The target was cobalt-precorrin 5A hydrolase/precorrin-3B C17-methyltransferase from Phyllobacterium.

Target sequence: MTSRGYALGLGCERGCAPEEVSALARKVLEQAGIAAKDLKGVYSIDQRAGEPAIVLAAHGLGLRLECFGAQLLEEQTPRLLNPSERVFALMGCHGVAEAAALVGAGPDSILLVGKTKSAHATAALAVKN

Starting minibinder sequence: SIKDRLSPEEYQKFLELNYAHSKKVEKSGRKYQENPSEEVLKEYKENYSRLMELEEEYFPDTDFRALFQ

All structures and binding outcomes described here were computed, not measured.

The first mutant, Phe68Asp, lowered predicted affinity relative to the starting design. In the binder's C-terminal loop, Phe68 had rested against target Arg14 and made a backbone hydrogen bond to target Arg48. With aspartate, no reliable binding pose emerged, perhaps because a small, charged side chain could not supply the ring's broad packing surface. The starting design remained the incumbent, the best design so far and the basis for the next mutant.

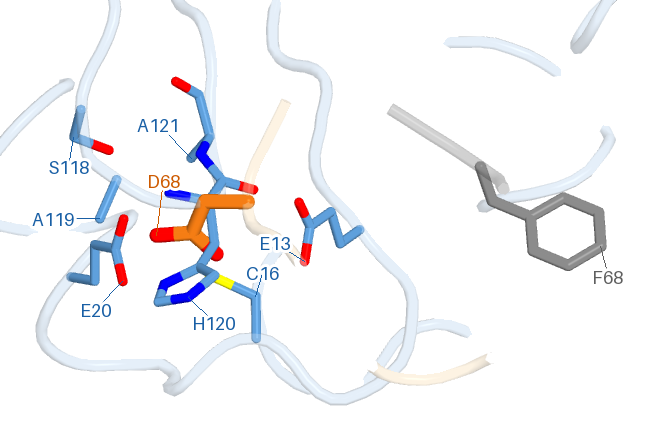
Phe68Asp overlaid on the earlier pose near target Glu13, Cys16 and His120, with the old side chain gray, the new one orange and target residues blue. The close-ups each come from a single predicted structure, whose polar contacts are dashed; the text follows the consensus of the predictions, so the two can differ.

Tyr48Met + Arg65Ser was expected to hurt binding. From the binder's second helix, Tyr48 had hydrogen-bonded to target Glu51 and the Gly15 backbone while packing against both and Pro52; binder Arg65 had leaned on target Arg14. The mutant could not be placed with confidence. Losing the tyrosine hydroxyl was a plausible cause, though either replacement could have contributed.

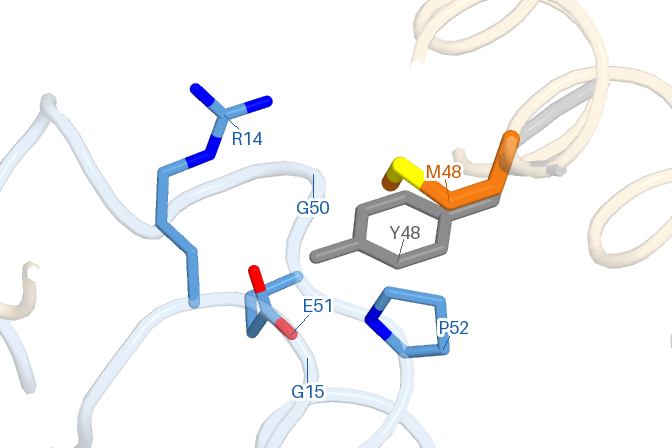
Tyr48Met overlaid on the earlier pose, beside target Gly15, Glu51 and Pro52.

With Gln33Glu, predicted affinity fell. Gln33, in the binder's first helix, had touched target Val55 and hydrogen-bonded to the backbone of target Leu65. Glutamate has nearly the same shape but carries a charge and lacks the amide's hydrogen-bond donor, either of which might explain why the pose became uncertain.

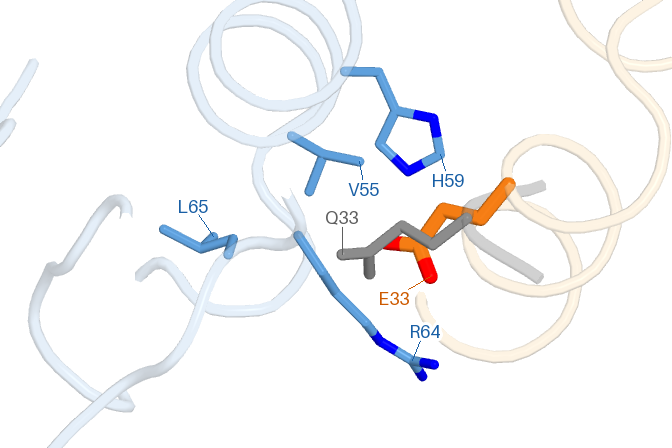
Gln33Glu with target Val55, His59, Arg64 and Leu65.

Ala66Lys + Leu67Tyr was predicted to be helpful. In the binder's terminal loop, Ala66 had only grazed target Arg86 and Leu90, whereas lysine formed a salt bridge with target Glu13. Tyr67 gave up leucine's packing on target Leu90 and merely brushed target Arg14, against which binder Phe68 no longer packed. The new charge pair may have outweighed these losses, but it was not tested alone. Both replacements were carried forward.

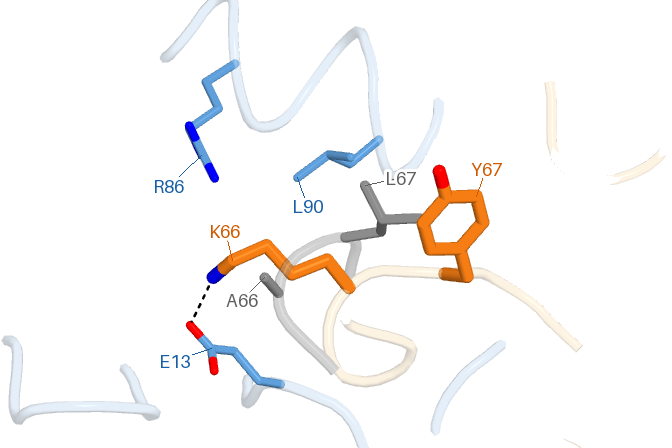
Ala66Lys + Leu67Tyr with target Glu13, Arg86 and Leu90.

Lys45Leu raised predicted affinity. The lysine, in the binder's second helix, had scarcely reached target Leu56, while leucine settled against target Pro52. A proline ring offers a nonpolar surface, which probably suited a branched hydrocarbon better than a flexible, charged side chain. Leu45 became part of the incumbent.

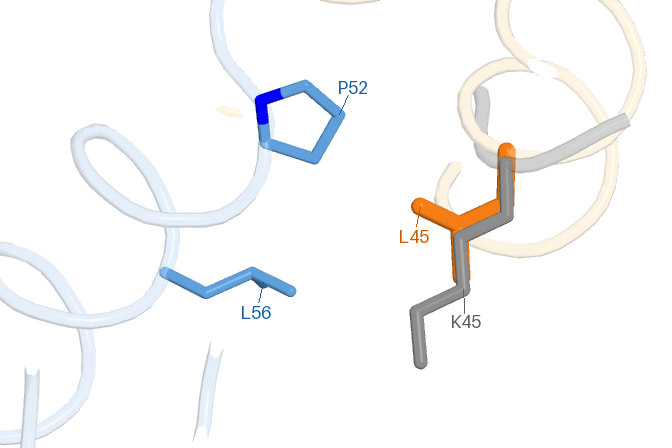
Lys45Leu with target Pro52 and Leu56.

Gln33Tyr was predicted to be very harmful. The incumbent's glutamine had lain against target Val55, and the mutant had no dependable pose. The larger, stiffer ring may have been hard to accommodate with the neighbouring binder residues as they then stood.

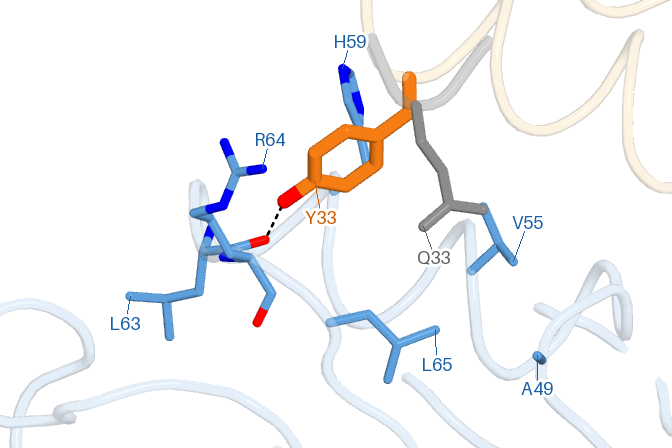
Gln33Tyr with target Val55, His59, Arg64 and Leu65.

For Tyr32Leu + Tyr44Asn + Phe64Tyr, predicted affinity fell sharply. Binder Tyr32 had covered target Val55, Leu56 and His59, hydrogen-bonding to the histidine. Binder Tyr44 had packed against target Pro52 and Val55 and hydrogen-bonded to the Gly50 backbone, while the backbone of binder Phe64 had bonded to target Arg14. No convincing complex was found. Removing a ring from each helix probably stripped away much of the packing, although the individual costs could not be separated.

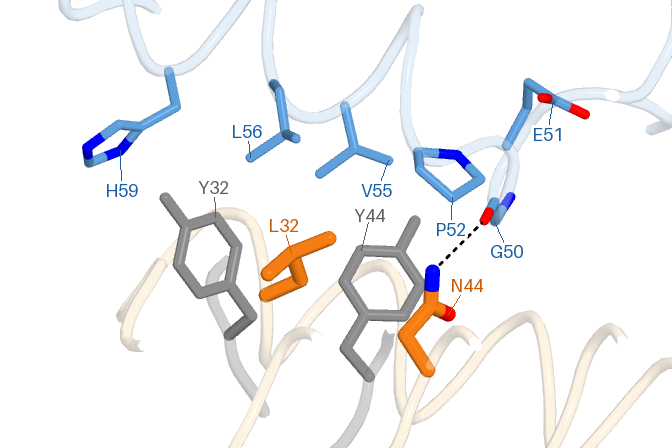
Tyr32Leu + Tyr44Asn with target Gly50, Pro52, Val55, Leu56 and His59.

Phe64Met left predicted affinity about the same. This binder loop position lost its backbone hydrogen bond to target Arg14 and kept only a glancing contact. In possible compensation, binder Phe68 regained its packing on that arginine, and the backbone of binder Gln69 bonded to target Arg48. The replacement was not kept.

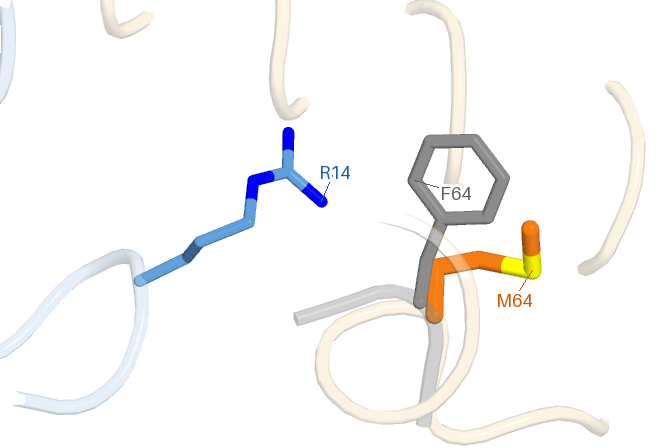
Phe64Met beside target Arg14.

Gln33Ser + Leu41Ala + Tyr48Glu was expected to hurt badly. The first two replacements shortened binder side chains that had met target Val55 and Leu56, respectively. The third exchanged the tyrosine bonded to target Gly15 and Glu51 for an acid. Lost packing and repulsion from Glu51 could both have contributed, but there was no trustworthy pose in which to check.

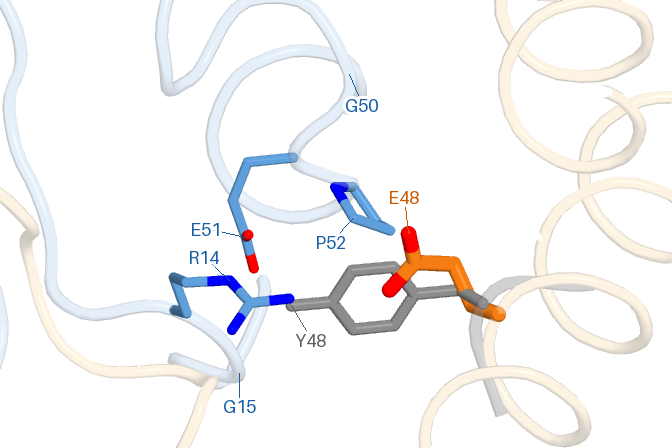
Tyr48Glu overlaid on the earlier pose, near target Gly15, Glu51 and Pro52.

Arg5Lys was predicted to be harmless, with no real gain. Neither residue made a lasting contact with the target from this loop near the binder's N-terminus, and the positive charge was preserved. The incumbent kept Arg5.

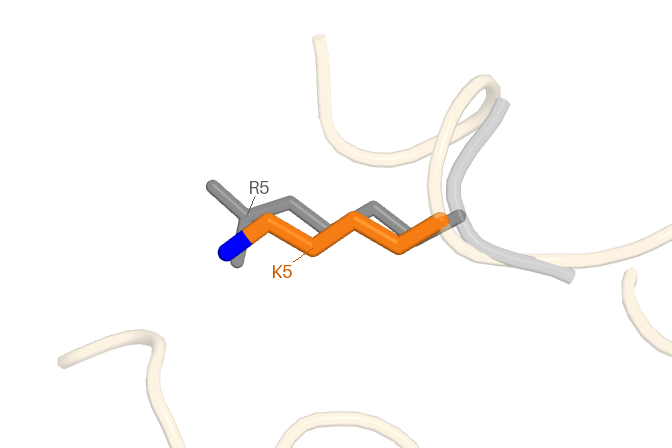
Arg5Lys, with no target residue close enough to be drawn.

With Gly29Leu + Tyr32Phe + Gln33Tyr, all in the binder's first helix, predicted affinity rose. Leu29 reached target Val55, where glycine had made no stable contact. Phe32 stayed against target Leu56 and His59 but gave up tyrosine's hydrogen bond and its contact with Val55. Tyr33 lay against target Val55 and Arg64. The pose shifted, bringing binder Met52 onto target Arg14, binder Arg65 into a backbone-to-backbone hydrogen bond with that arginine, and binder Gln69 onto target Thr122.

Gln33Tyr alone had been very harmful in the predictions, so its effect evidently depended on its neighbours; perhaps the shifted pose made room for the ring. All three replacements entered the incumbent.

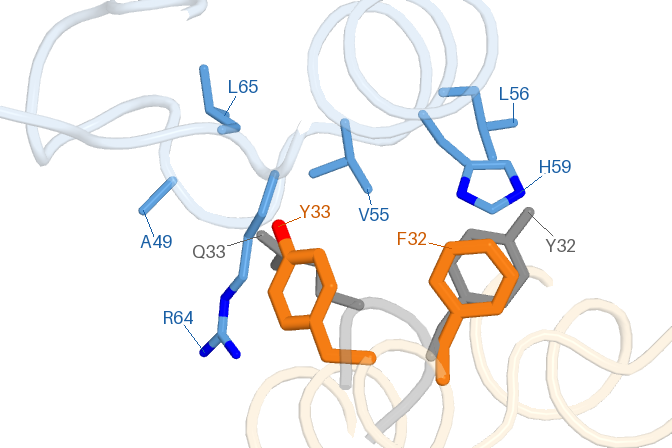
Tyr32Phe + Gln33Tyr with target Val55, Leu56, His59 and Arg64.

Asn18His + Phe64Met made little difference to predicted affinity. Binder position 18, in the first helix, had no persistent target contact either way. The Met64 backbone hydrogen-bonded to target Arg14, which Phe64 had only skimmed, and so did the backbone of binder Phe68. Meanwhile, binder Arg65 lost its bond to that arginine and binder Gln69 left target Thr122. The loop seemed to have traded comparable contacts, and the incumbent stood.

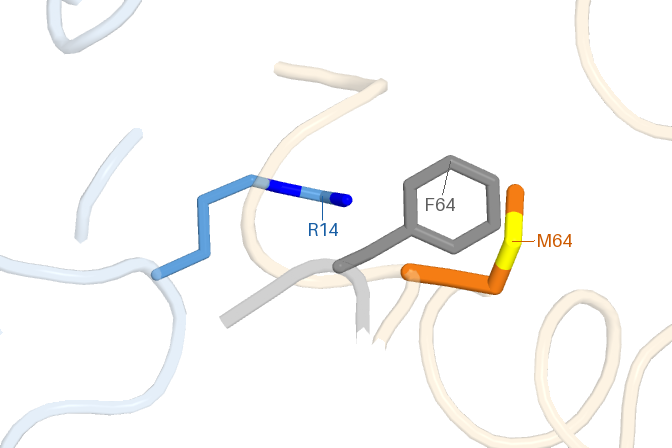
Phe64Met with target Arg14.

Pro36Gly + Tyr48Met + Glu55Phe caused a steep fall in predicted affinity. Pro36, between the binder's helices, had rested on target His59; binder Tyr48 had hydrogen-bonded to target Gly15 and Glu51; and binder Glu55 had formed a salt bridge with target Arg14. The mutant's placement was unresolved. A looser loop and the missing polar partners were both reasonable suspects.

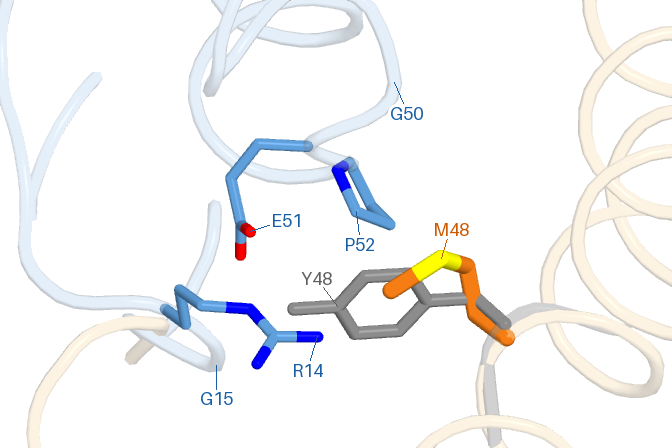
Tyr48Met overlaid on the earlier pose, with target Arg14, Gly15, Glu51 and Pro52.

Glu55Asp was expected neither to help nor to hurt. From the binder's second helix, the shorter acid still formed the salt bridge with target Arg14, suggesting that charge mattered more than reach. Binder Arg65 lost its backbone bond to that arginine, and binder Gln69 its contact with target Thr122, at no evident cost. Glu55 was retained.

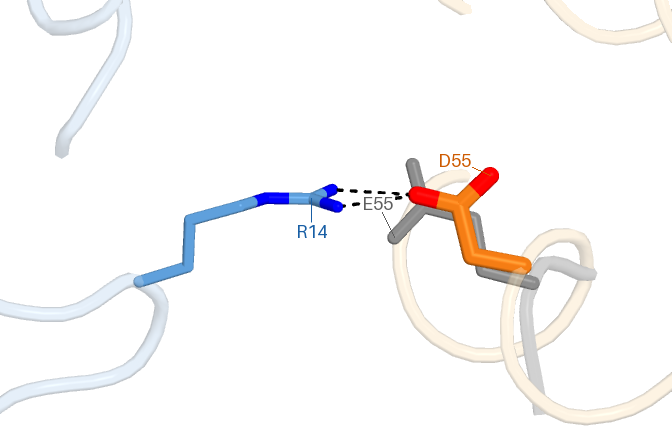
Glu55Asp beside target Arg14.

Phe32Val + Met52Tyr + Arg65Val was predicted to be harmful. Val32 failed to maintain phenylalanine's contacts with target Leu56 and His59. Tyr52 packed against target Arg14 as methionine had, but Val65 hardly reached it and lost the backbone bond. Binder Leu41 and Gln69 also came away from target Leu56 and Thr122, respectively. A new hydrogen bond from binder Tyr48 to target Arg14 apparently did not make up for the thinner packing.

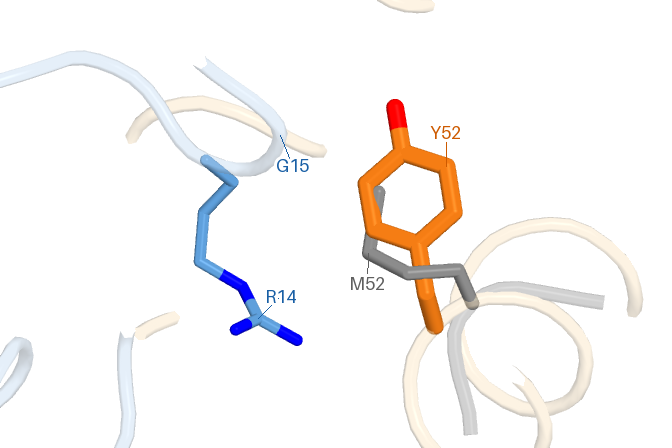
Met52Tyr with target Arg14 and Gly15.

After Tyr33Gln + Tyr48Leu + Met52Thr, predicted affinity fell far below the incumbent's. The binder lost the ring that had met target Val55 and Arg64, the tyrosine bonded to target Gly15 and Glu51, and the methionine against target Arg14. No credible pose remained, possibly because several parts of the interface were weakened at once.

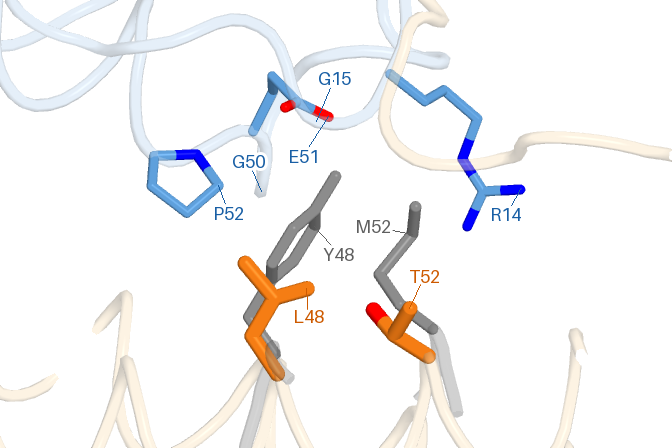
Tyr48Leu + Met52Thr overlaid on the earlier pose, near target Arg14, Gly15, Glu51 and Pro52.

Leu41Lys + Tyr44Leu + Tyr48Asp was expected to hurt greatly. Lys41 still packed against target Leu56, but Leu44 lost the hydrogen bond to target Gly50 and the contact with Val55, and only grazed Pro52. Asp48 stayed on target Pro52 and gained a salt bridge with target Arg14, while binder Met52 reached target Gly15. However, the aspartate lacked tyrosine's hydrogen bonds and put a negative charge near target Glu51. The losses and repulsion probably outweighed the new contacts.

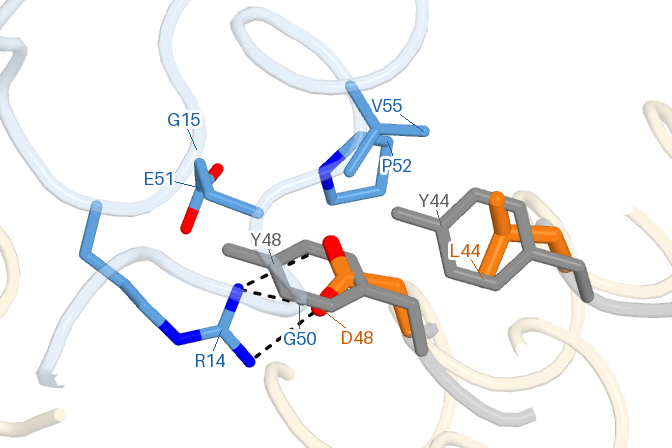
Tyr44Leu + Tyr48Asp with target Arg14, Gly50, Glu51, Pro52 and Val55.

Phe32Tyr + Glu55Phe + Arg65Leu was predicted to be severely harmful. Tyr32 kept contact with target His59 but not Leu56. Phe55 and Leu65 both lay against target Arg14, without the former salt bridge and backbone hydrogen bond, and binder Gln69 left target Thr122. Because Glu55Asp had shed the same backbone bond and Thr122 contact harmlessly, the missing salt bridge and reduced Leu56 packing were likelier causes.

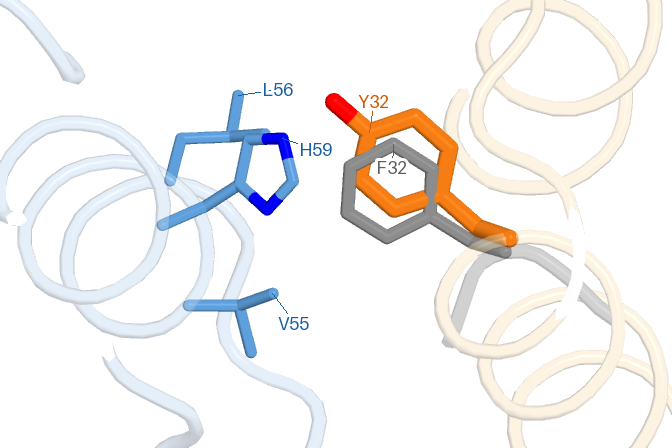
Phe32Tyr with target Val55, Leu56 and His59.

With Tyr67Leu + Phe68Tyr + Gln69Asn, predicted affinity held roughly steady. The backbone hydrogen bond to target Arg48 passed from binder position 67 to 68, and Leu67 only brushed target Leu90, where tyrosine had packed. The ring at 68 moved from target Cys12 and Glu13 to Arg48 and Met91. Asn69 exchanged packing on target Thr122 for faint contacts nearby. The tail appeared to have alternative arrangements of similar value, and the incumbent was unchanged.

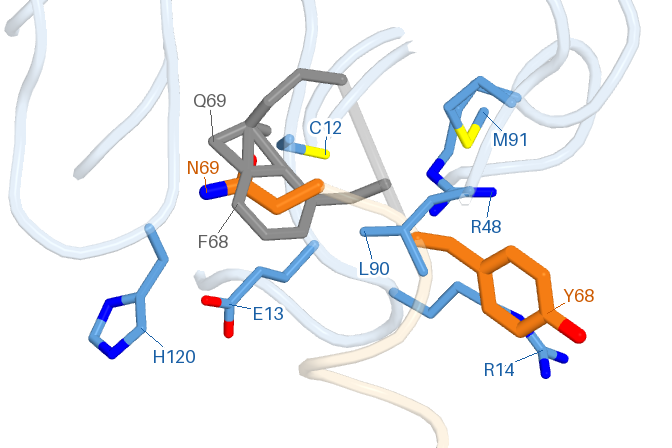
Phe68Tyr + Gln69Asn with target Cys12, Glu13, Arg48, Leu90 and Met91.

The best design overall carried Gly29Leu + Tyr32Phe + Gln33Tyr + Lys45Leu + Ala66Lys + Leu67Tyr. Its predicted binding was far better than the starting design's, and its interface was modelled with confidence.

Final sequence: SIKDRLSPEEYQKFLELNYAHSKKVEKSLRKFYENPSEEVLKEYLENYSRLMELEEEYFPDTDFRKYFQ

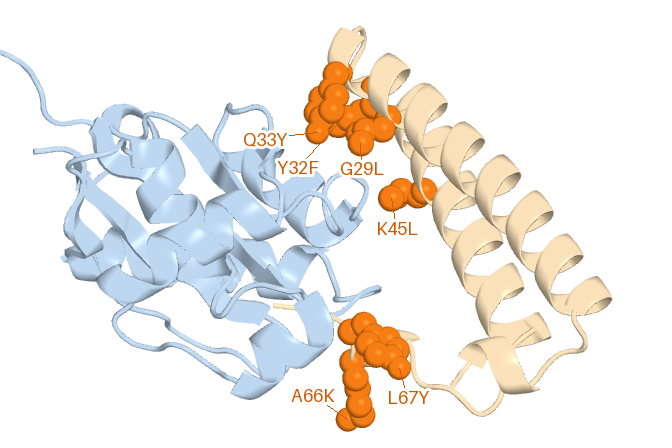
The whole final complex, with the target pale blue, the binder pale orange and side chains that differ from the start as orange spheres.

The predictions favored nonpolar cover for the target helix bearing Pro52, Val55, Leu56 and His59, supplied by binder Leu29, Phe32, Tyr33, Pro36, Leu41 and Leu45. Only Leu45 was shown to help on its own, and Tyr33 was favored only alongside Leu29 and Phe32. Tyrosines at binder positions 44 and 48 combined ring packing with hydrogen bonds to target Gly50, Gly15 and Glu51; every mutant lacking either fared worse, though each also carried other replacements. Around target Arg14, the favored arrangement was an acid of either length at binder position 55, with Met52 and Arg65 packing alongside. The binder's tail improved with Lys66 and Tyr67 together and tolerated several changes that kept an aromatic residue at 68.

The predictions argued against acids at binder positions 33 and 68, and probably at 48, next to target Glu51. They also disfavored combinations that put smaller side chains in place of the rings at binder positions 32, 44 or 48, or that removed the negative charge at 55.